Mutations in a nanobody designed against a BrnT family toxin

The target is a BrnT family toxin from the Terrabacteria group.

Target sequence: MAHKIQVVYTEHLKRRLIFRRIPYSLPEEIFHQATERFYDYATMRHIAVMAVQYRGKRRWMMIAYDVFPDRVEIVTIHPIERKQIQQRLLSGRWIYE

Starting nanobody, numbered sequentially along the chain: EVQLVESGGGLVQPGGSLTLSCAASGSISDLDPVAWYRQAPGKKRELVAGIRNDGKTRYMDSVKGRFTISRDNAKNSVYLQMNSLRAEDTAVYYCAAVADTDIDWDLSYWGQGTLVTVSS

A model of the two together, with the target as the first chain:
């Protein structure tokens, strides 16, 4: 079996990518390349955050994902600001992984 | 729009048991996860237990082994079975639910709370 874990998108994520005009490959790129990762106690999901180039601007983007034995399922993607990340860490809602 | 209503709180002796219920006015299957939070006087609200649509659960350390969260989508309800209650479990207990919106994926719905008092 190949060691590369399968990444799948939910139907909700697929629709969001179209609506927000986000490149289809971007959530998976964030999953593989992000160096900041968190656990979100409120959503019970893993979070990855990365600065990306999007429409000529540098933006922070987060993804939320689940980890299963055989796959990773990315649930959603949102822009996020550093202030929001700080607030979630200070409240204890997010913890570093 | 979803409304959450908690019930089942009350006065109980240490070592006793209570079951809290959270009934939703809309389909609870669209809410993932649903969780219980609690707030004691003068303290910050804290996550007690959460349950996802796929049945995965999470508990704060101090309640593991004593509390059990469960979900009945057919009854549009989430329950918290609380056993071996201690004085430090005294708090108002809130049902809360996460919805994924166009803007955010966050705790969008909260009940009004039900009081649990553990006292001799």
């Amino acid at each position: 079996m190949a060691h590369k874990i399968q990444v799948v998108y939910t139907e909700h994520l697929k629709r969001r990518l179209i609506f927000r005009r986000i490149p289809y490959s971007l959530p998976e790129e964030i999953f593989h390349q992000a160096t900041e990762r968190f656990y979100d106690y409120a959503t019970m999901r893993h979070i990855a955050v990365m600065a990306v180039q999007y429409r000529g601007k540098r933006r922070w983007m987060m993804i939320a994902y689940d980890v299963f034995p055989d796959r990773v399922e990315i649930v959603t993607i949102h822009p996020i600001e550093r202030k929001q990340i700080q607030q979630r860490l200070l409240s204890g809602r997010w913890i570093y992984e | 729009e979803v409304q959450l209503v908690e019930s089942g709180g009350g006065l109980v002796q240490p070592g006793g048991s209570l079951t809290l219920s959270c009934a939703a006015s809309g389909s609870i299957s669209d809410l993932d996860p649903v969780a219980w939070y609690r707030q004691a006087p003068g303290k910050k609200r804290e996550l007690v237990a959460g349950i996802r649509n796929d049945g995965k659960t999470r508990y704060m350390d101090s309640v593991k082994g004593r509390f059990t969260i469960s979900r009945d989508n057919a009854k549009n309800s989430v329950y918290l079975q609380m056993n071996s209650l201690r004085a430090e479990d005294t708090a108002v207990y809130y049902c809360a639910a996460v919805a994924d919106t166009d803007i955010d994926w966050d705790l969008s719905y909260w009940g009004q709370g039900t009081l649990v008092t553990v006292s001799s």

All structures and mutation effects described here are computational predictions, evaluated at the binding interface rather than measured.

The first design, Leu31Ile/Asp100Leu/Trp105Asp, scores far below the starting nanobody, which serves as the current lead. In CDR3, Trp105 lies against target Thr43, Arg45, Ala64, Val75 and Thr76, whereas the small, charged aspartate finds no stable partner. Leu100 touches target His12 and Val75 but cannot keep the salt bridge from Asp100 to target Arg16, and CDR1 residue 31 has no lasting contact in either form. Losing the tryptophan's broad surface is a plausible cause, though it is not isolated.

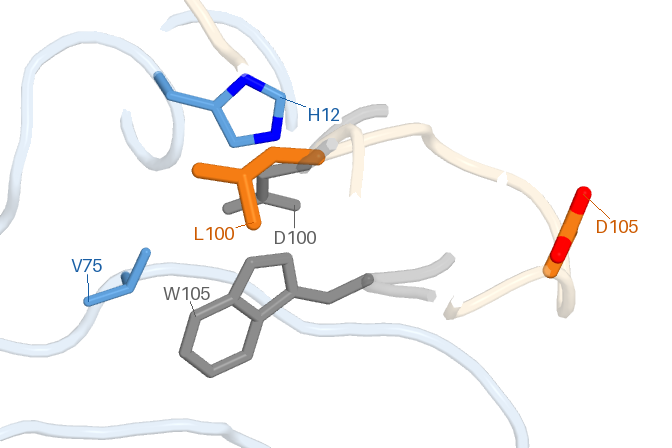
Trp105Asp and Asp100Leu near target His12 and Val75, with the old binder laid onto the new pose, old side chains in gray, new ones in orange and target residues in blue. Only one of the repeated predictions is pictured each time, with dashes for its possible hydrogen bonds; a bond that most other predictions lack is treated as absent in the text.

Pro33Gln/Lys56Val/Asp102Ile also scores far below the current lead. Beforehand, Pro33 in CDR1 rests on target Thr43 and Met44, Lys56 in CDR2 grazes that methionine, and Asp102 in CDR3 makes a backbone hydrogen bond to target Arg20. The mutant cannot be placed reliably on the target, so its contacts offer no explanation.

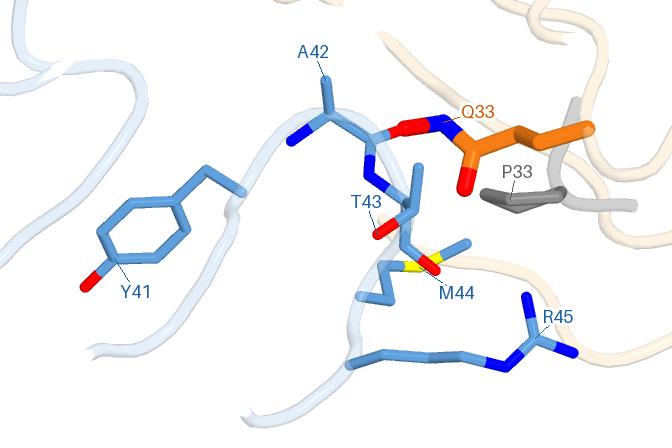
Pro33Gln beside target residues Tyr41 through Arg45.

With Pro33Ala alone, the design scores far below the current lead. Alanine still touches target Thr43 but no longer reaches Met44. Binder Arg52 gains contact with target Thr43, while CDR3 loses the Thr101 backbone hydrogen bond to target Arg16 and the Asp104 salt bridge to target Arg88. In this pose, the rigid proline ring may help seat the neighboring loops.

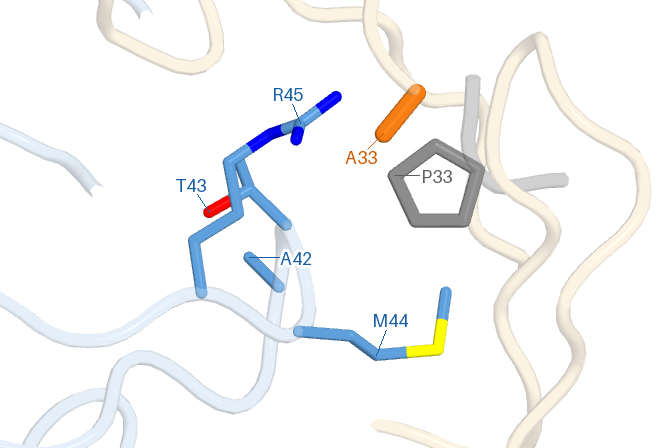
Pro33Ala with target Ala42, Thr43, Met44 and Arg45.

Arg58Ser, in CDR2, scores below the current lead. The long arginine spans target Tyr39, Tyr41 and Met44 and hydrogen-bonds to Tyr41, whereas serine touches only Met44. Binder Asp106 gains a salt bridge to target Arg88, and Trp105 loses its backbone hydrogen bond to target Arg93. Serine seems too short to reach the tyrosines in this arrangement.

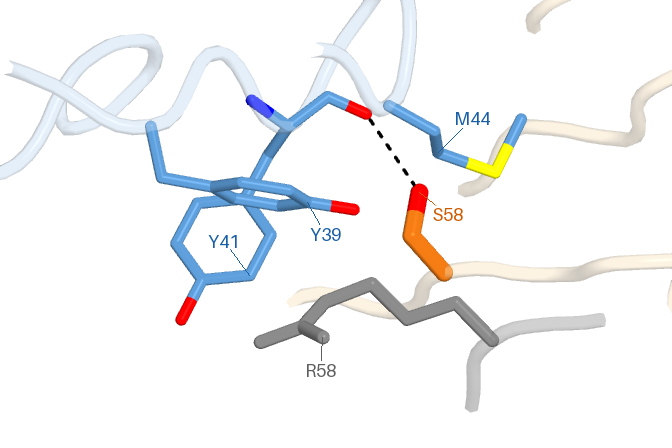
Arg58Ser with target Tyr39, Tyr41 and Met44.

The CDR3 mutation Val98Leu scores about level with the current lead and is not retained. Either hydrophobic side chain sits against target Thr43. Gains elsewhere, including binder Trp105 touching target Met62, may offset the lost links from binder Asp100 and Thr101 to target His12 and Arg16, respectively.

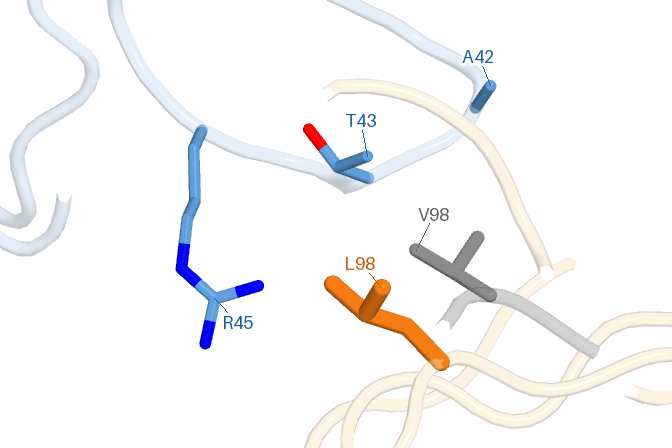
Val98Leu near target Ala42, Thr43 and Arg45.

Ser108Asp, also in CDR3, gives a design that scores below the current lead. Neither residue engages the target consistently, so the effect is probably indirect. The salt bridge to target Arg88 passes from binder Asp104 to Asp106, Val98 leaves target Thr43, and Trp105 loses its backbone hydrogen bond to target Arg93.

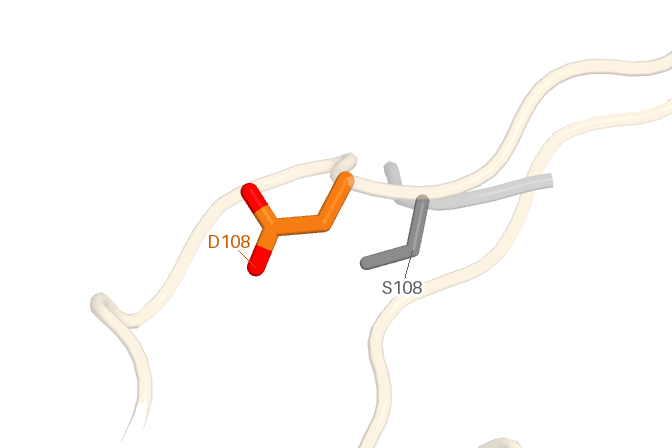
Ser108Asp, with no target residue close enough to be drawn.

The combination Gly50Gln/Arg52Asn/Ile103Phe scores far below the current lead, and its placement on the target is uncertain. Arg52 in CDR2 normally forms a salt bridge with target Asp66 and a hydrogen bond to the target's Met44 backbone, despite the like charge of target Arg45 nearby. A short, neutral asparagine cannot supply that bridge. Gly50 and Ile103 only brush target Met44 and His78, respectively, and larger residues there could also contribute.

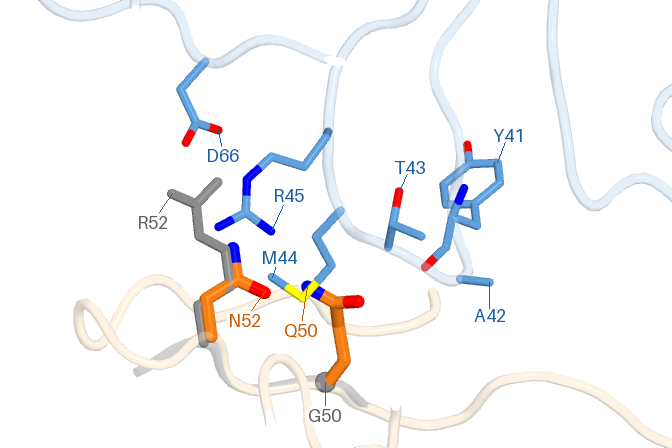
Arg52Asn and Gly50Gln laid onto the earlier design's pose, near target Met44, Arg45 and Asp66.

Asp32Asn/Gly50Arg/Asp104Asn likewise scores far below the current lead, with no dependable model of the complex. The amides remove the charges that pair CDR1 Asp32 with target Arg45 and CDR3 Asp104 with target Arg88. Arg50 adds bulk and positive charge opposite an arginine-rich site, so both crowding and poorer charge matching are possible.

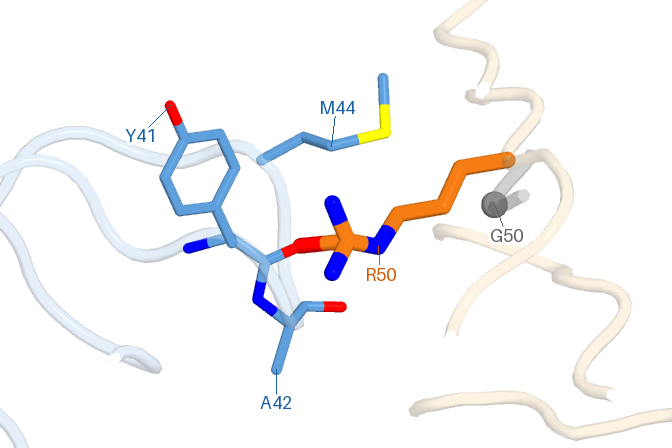
Gly50Arg with target Tyr41, Ala42 and Met44.

A design carrying Pro33Thr/Trp105Tyr/Ser108Glu scores below the current lead. Thr33 keeps target Thr43 but loses Met44. Tyr105 hydrogen-bonds to target Arg45 and lies against Thr76 and His78, a narrower patch than tryptophan covers. Glu108 and Asp106 gain salt bridges to target Arg93 and Arg88, respectively, but these apparently do not make up for the reduced packing.

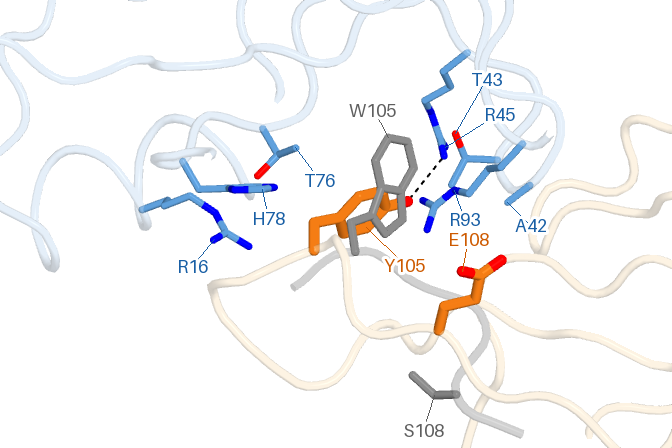
Trp105Tyr and Ser108Glu among target residues including Arg45, Thr76, His78 and Arg93.

Arg58Gly/Asp102Leu/Trp105Tyr scores far below the current lead. Gly58 has no side chain to meet target Tyr39 and Tyr41, and the backbone hydrogen bond at binder position 102 moves from target Arg20 to Arg16. Tyr105 again hydrogen-bonds to target Arg45 but misses Ala64 and Val75. Binder Pro33, Val98 and Asp100 also lose contacts, suggesting that the cost is spread across the interface.

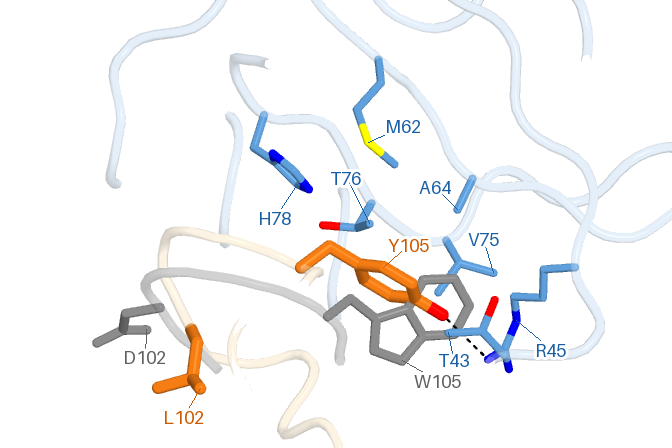
Trp105Tyr and Asp102Leu, with target residues including Thr43, Arg45, Thr76 and His78.

Pro33Ala/Asp100Leu/Ser108Asp scores above the current lead and replaces it. The nanobody shifts on the target, and position 108, previously unengaged, now forms salt bridges with target Arg88 and Arg93. Leu100 gives up the aspartate's polar bonds and packs against target His12 and Thr76, while Ala33 retains target Thr43. In the framework, Lys44 meets target Leu90, and Leu47 touches target Arg93 and forms a main-chain hydrogen bond with Ser91. In exchange, Asp104 releases target Arg88, and Trp105 leaves target Thr43 and Arg45. Since Pro33Ala and Ser108Asp are each unfavorable alone, the gain appears to depend on the combination and its new pose.

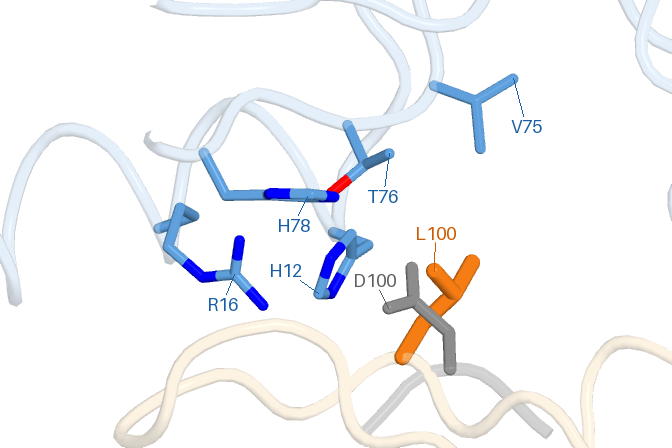
Asp100Leu with target His12, Arg16, Val75, Thr76 and His78.

On this background, Asp32Glu/Leu100Ile/Ile103Leu scores far below the current lead and yields no reliable pose. In the lead, Asp32 pairs with target Arg45, Leu100 contacts target His12 and Thr76, and Ile103 rests on target Phe19. The mutations preserve charge and hydrophobicity, which suggests that length or branching matters at one or more of these sites.

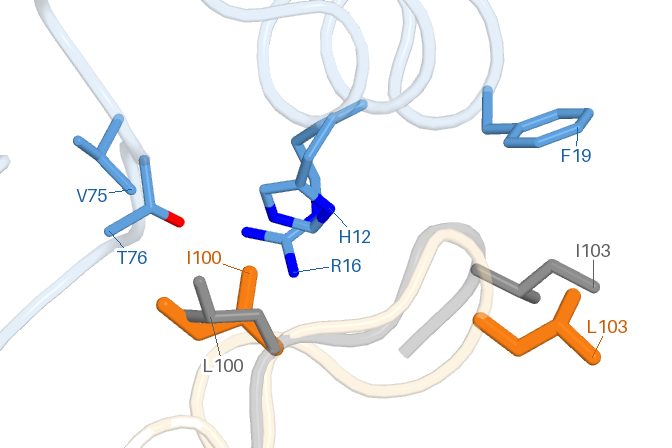
Ile103Leu and Leu100Ile laid onto the earlier design's pose, near target His12, Phe19 and Thr76.

Arg58Ser, introduced again on its own, scores above the current lead and is carried forward. Here Arg58 touches target Tyr41 and Met44 but already lacks its original hydrogen bond and its contact with target Tyr39. Serine preserves the remaining packing and adds a hydrogen bond to the backbone of target Tyr41. The shifted pose probably explains the reversal, leaving less for arginine to do and bringing a backbone partner within serine's reach.

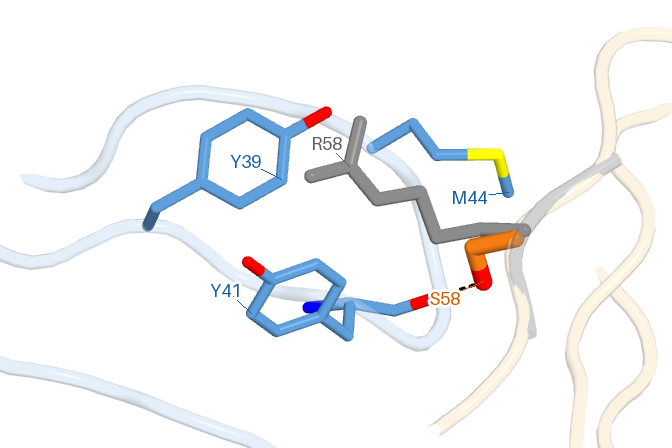
Arg58Ser beside target Tyr39, Tyr41 and Met44.

With Ala35Phe/Gly50Trp/Ile103Asp, the design scores far below the current lead and has no well-defined position on the target. Ala35 in CDR1 sits against target Ala42, and Gly50 lightly contacts target Tyr41, Ala42 and Met44, so aromatic rings could obstruct this close approach. Asp103 also puts a charge where isoleucine meets target Phe19.

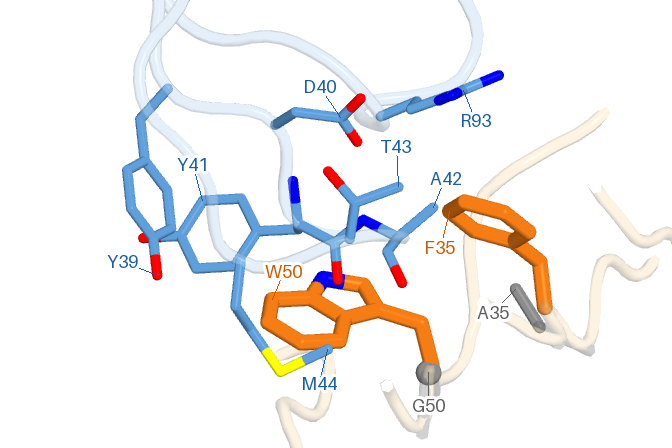
Gly50Trp and Ala35Phe laid onto the earlier design's pose, near target Tyr39 through Met44 and Arg93.

Arg52Gln/Thr101Ser/Asp108Trp scores far below the current lead. Gln52 keeps a hydrogen bond to the backbone of target Thr43 but loses the one to Met44 and the salt bridge to Asp66. Trp108 lies against target Ala42, Thr43 and Arg93 at the expense of the aspartate's salt bridges, and Ser101 lacks the backbone hydrogen bond to target Arg16. The added packing seems a poor substitute for the charge pairs.

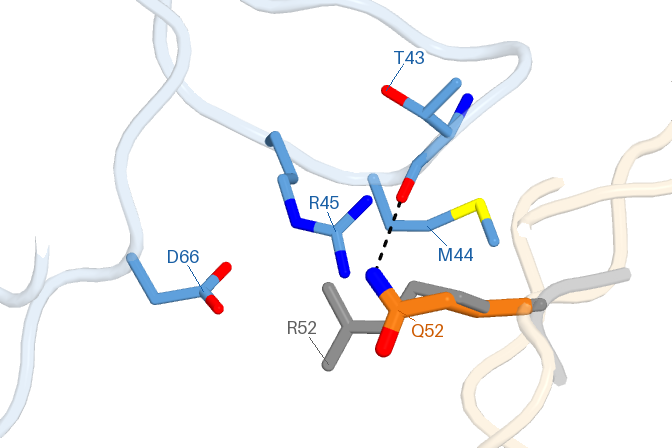
Arg52Gln with target Thr43, Met44, Arg45 and Asp66.

The Gly50Leu/Ser58Asn/Trp105Asp design scores far below the current lead and cannot be positioned with confidence. It enlarges residue 50, replaces the serine bonded to target Tyr41, and removes a tryptophan that now contacts target Arg16, Arg20, Ile22, Tyr54, His78 and Pro79. Every replacement of Gly50 so far accompanies an uncertain pose, which is consistent with crowding, although none is made alone.

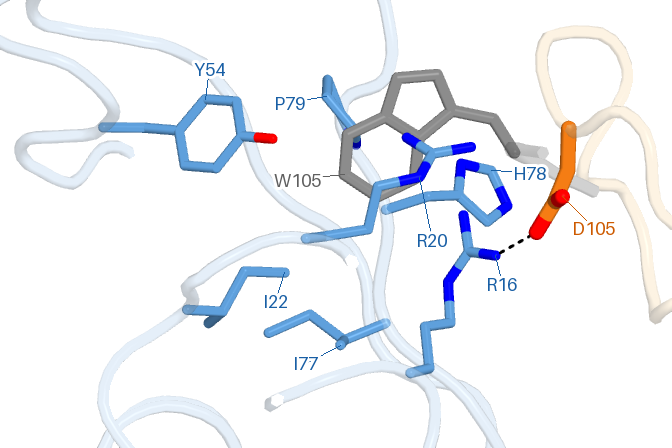
Trp105Asp among target residues including Arg16, Arg20, Tyr54 and His78.

Ile103Asn/Trp105Asp/Leu107Ile scores above the current lead, and all three CDR3 mutations are kept. Asp105 trades the tryptophan's broad packing for a salt bridge to target Arg20 while still touching His78. Asn103 stays against target Phe19, and the backbone hydrogen bond to target Arg20 passes from binder residue 103 to Asp104. Residue 107 has no stable contact before or after, and Leu100 loses target Thr76. Aspartate may suit position 105 here because it has a positive partner that it lacks in the first design, though its contribution is not isolated.

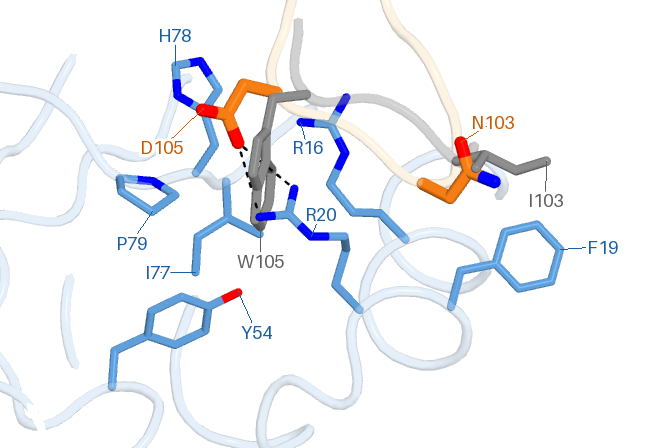
Trp105Asp and Ile103Asn, with target residues including Phe19, Arg20 and His78.

Arg52Gln/Ser58Val/Asn103Ile scores far below the current lead, with no trustworthy pose. Gln52 cannot form the salt bridge to target Asp66, and Val58 removes a hydroxyl beside the backbone of target Tyr41. Because isoleucine at 103 fits against target Phe19 in earlier leads, the CDR2 mutations are the likelier cause.

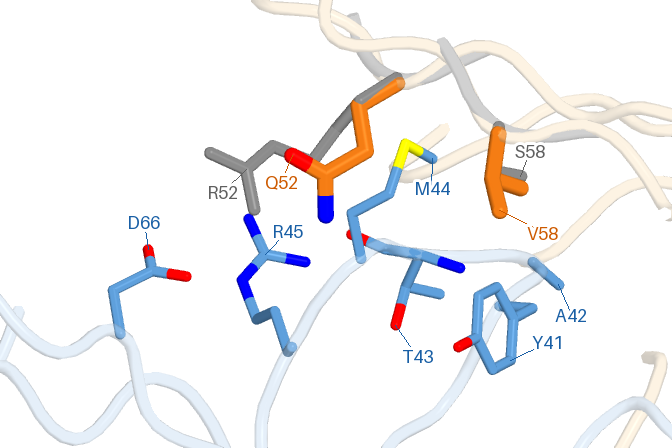
Arg52Gln and Ser58Val laid onto the earlier design's pose, near target Tyr41 through Arg45 and Asp66.

The best design overall carries Pro33Ala/Arg58Ser/Asp100Leu/Ile103Asn/Trp105Asp/Leu107Ile/Ser108Asp. It scores far above the starting nanobody, and its interface is predicted with confidence.

Final sequence: EVQLVESGGGLVQPGGSLTLSCAASGSISDLDAVAWYRQAPGKKRELVAGIRNDGKTSYMDSVKGRFTISRDNAKNSVYLQMNSLRAEDTAVYYCAAVALTDNDDDIDYWGQGTLVTVSS

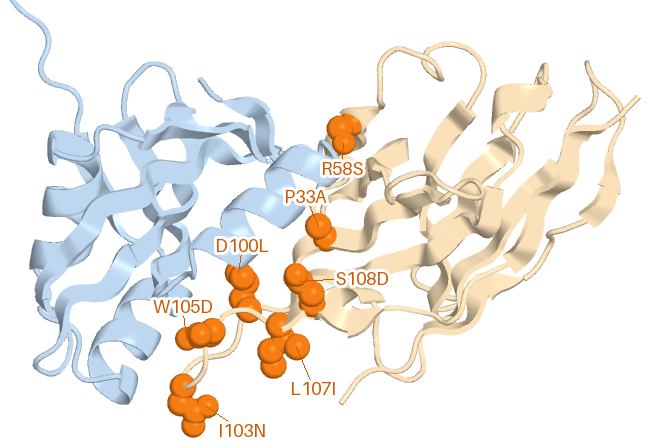
The whole final complex, with the target in pale blue, the binder in pale orange and side chains that differ from the start as orange spheres.

Against this target, the predictions favor acidic binder residues facing its many arginines: Asp32 with target Arg45, Asp102 with Arg15, Asp105 with Arg20, Asp106 with Arg16, and Asp108 with Arg88 and Arg93. Position 52 calls for the opposite charge, an arginine that reaches target Asp66 and the backbone of Thr43 and Met44. Along target Tyr41 to Met44, the favored pose uses small binder residues (Ala33, Ala35, Gly50 and a hydrogen-bonding Ser58) together with hydrophobic Leu47 and Val98. Binder Leu100 and Asn103 cover target His12 and Phe19.

The predictions disfavor designs that add bulk at binder positions 35 or 50, replace Arg52, or neutralize paired aspartates, although this evidence comes from combined mutations. Preferences at 33, 58, 105 and 108 depend on context: the starting pose favors keeping proline, arginine, tryptophan and serine, so their replacements are best judged together with the pose they occupy.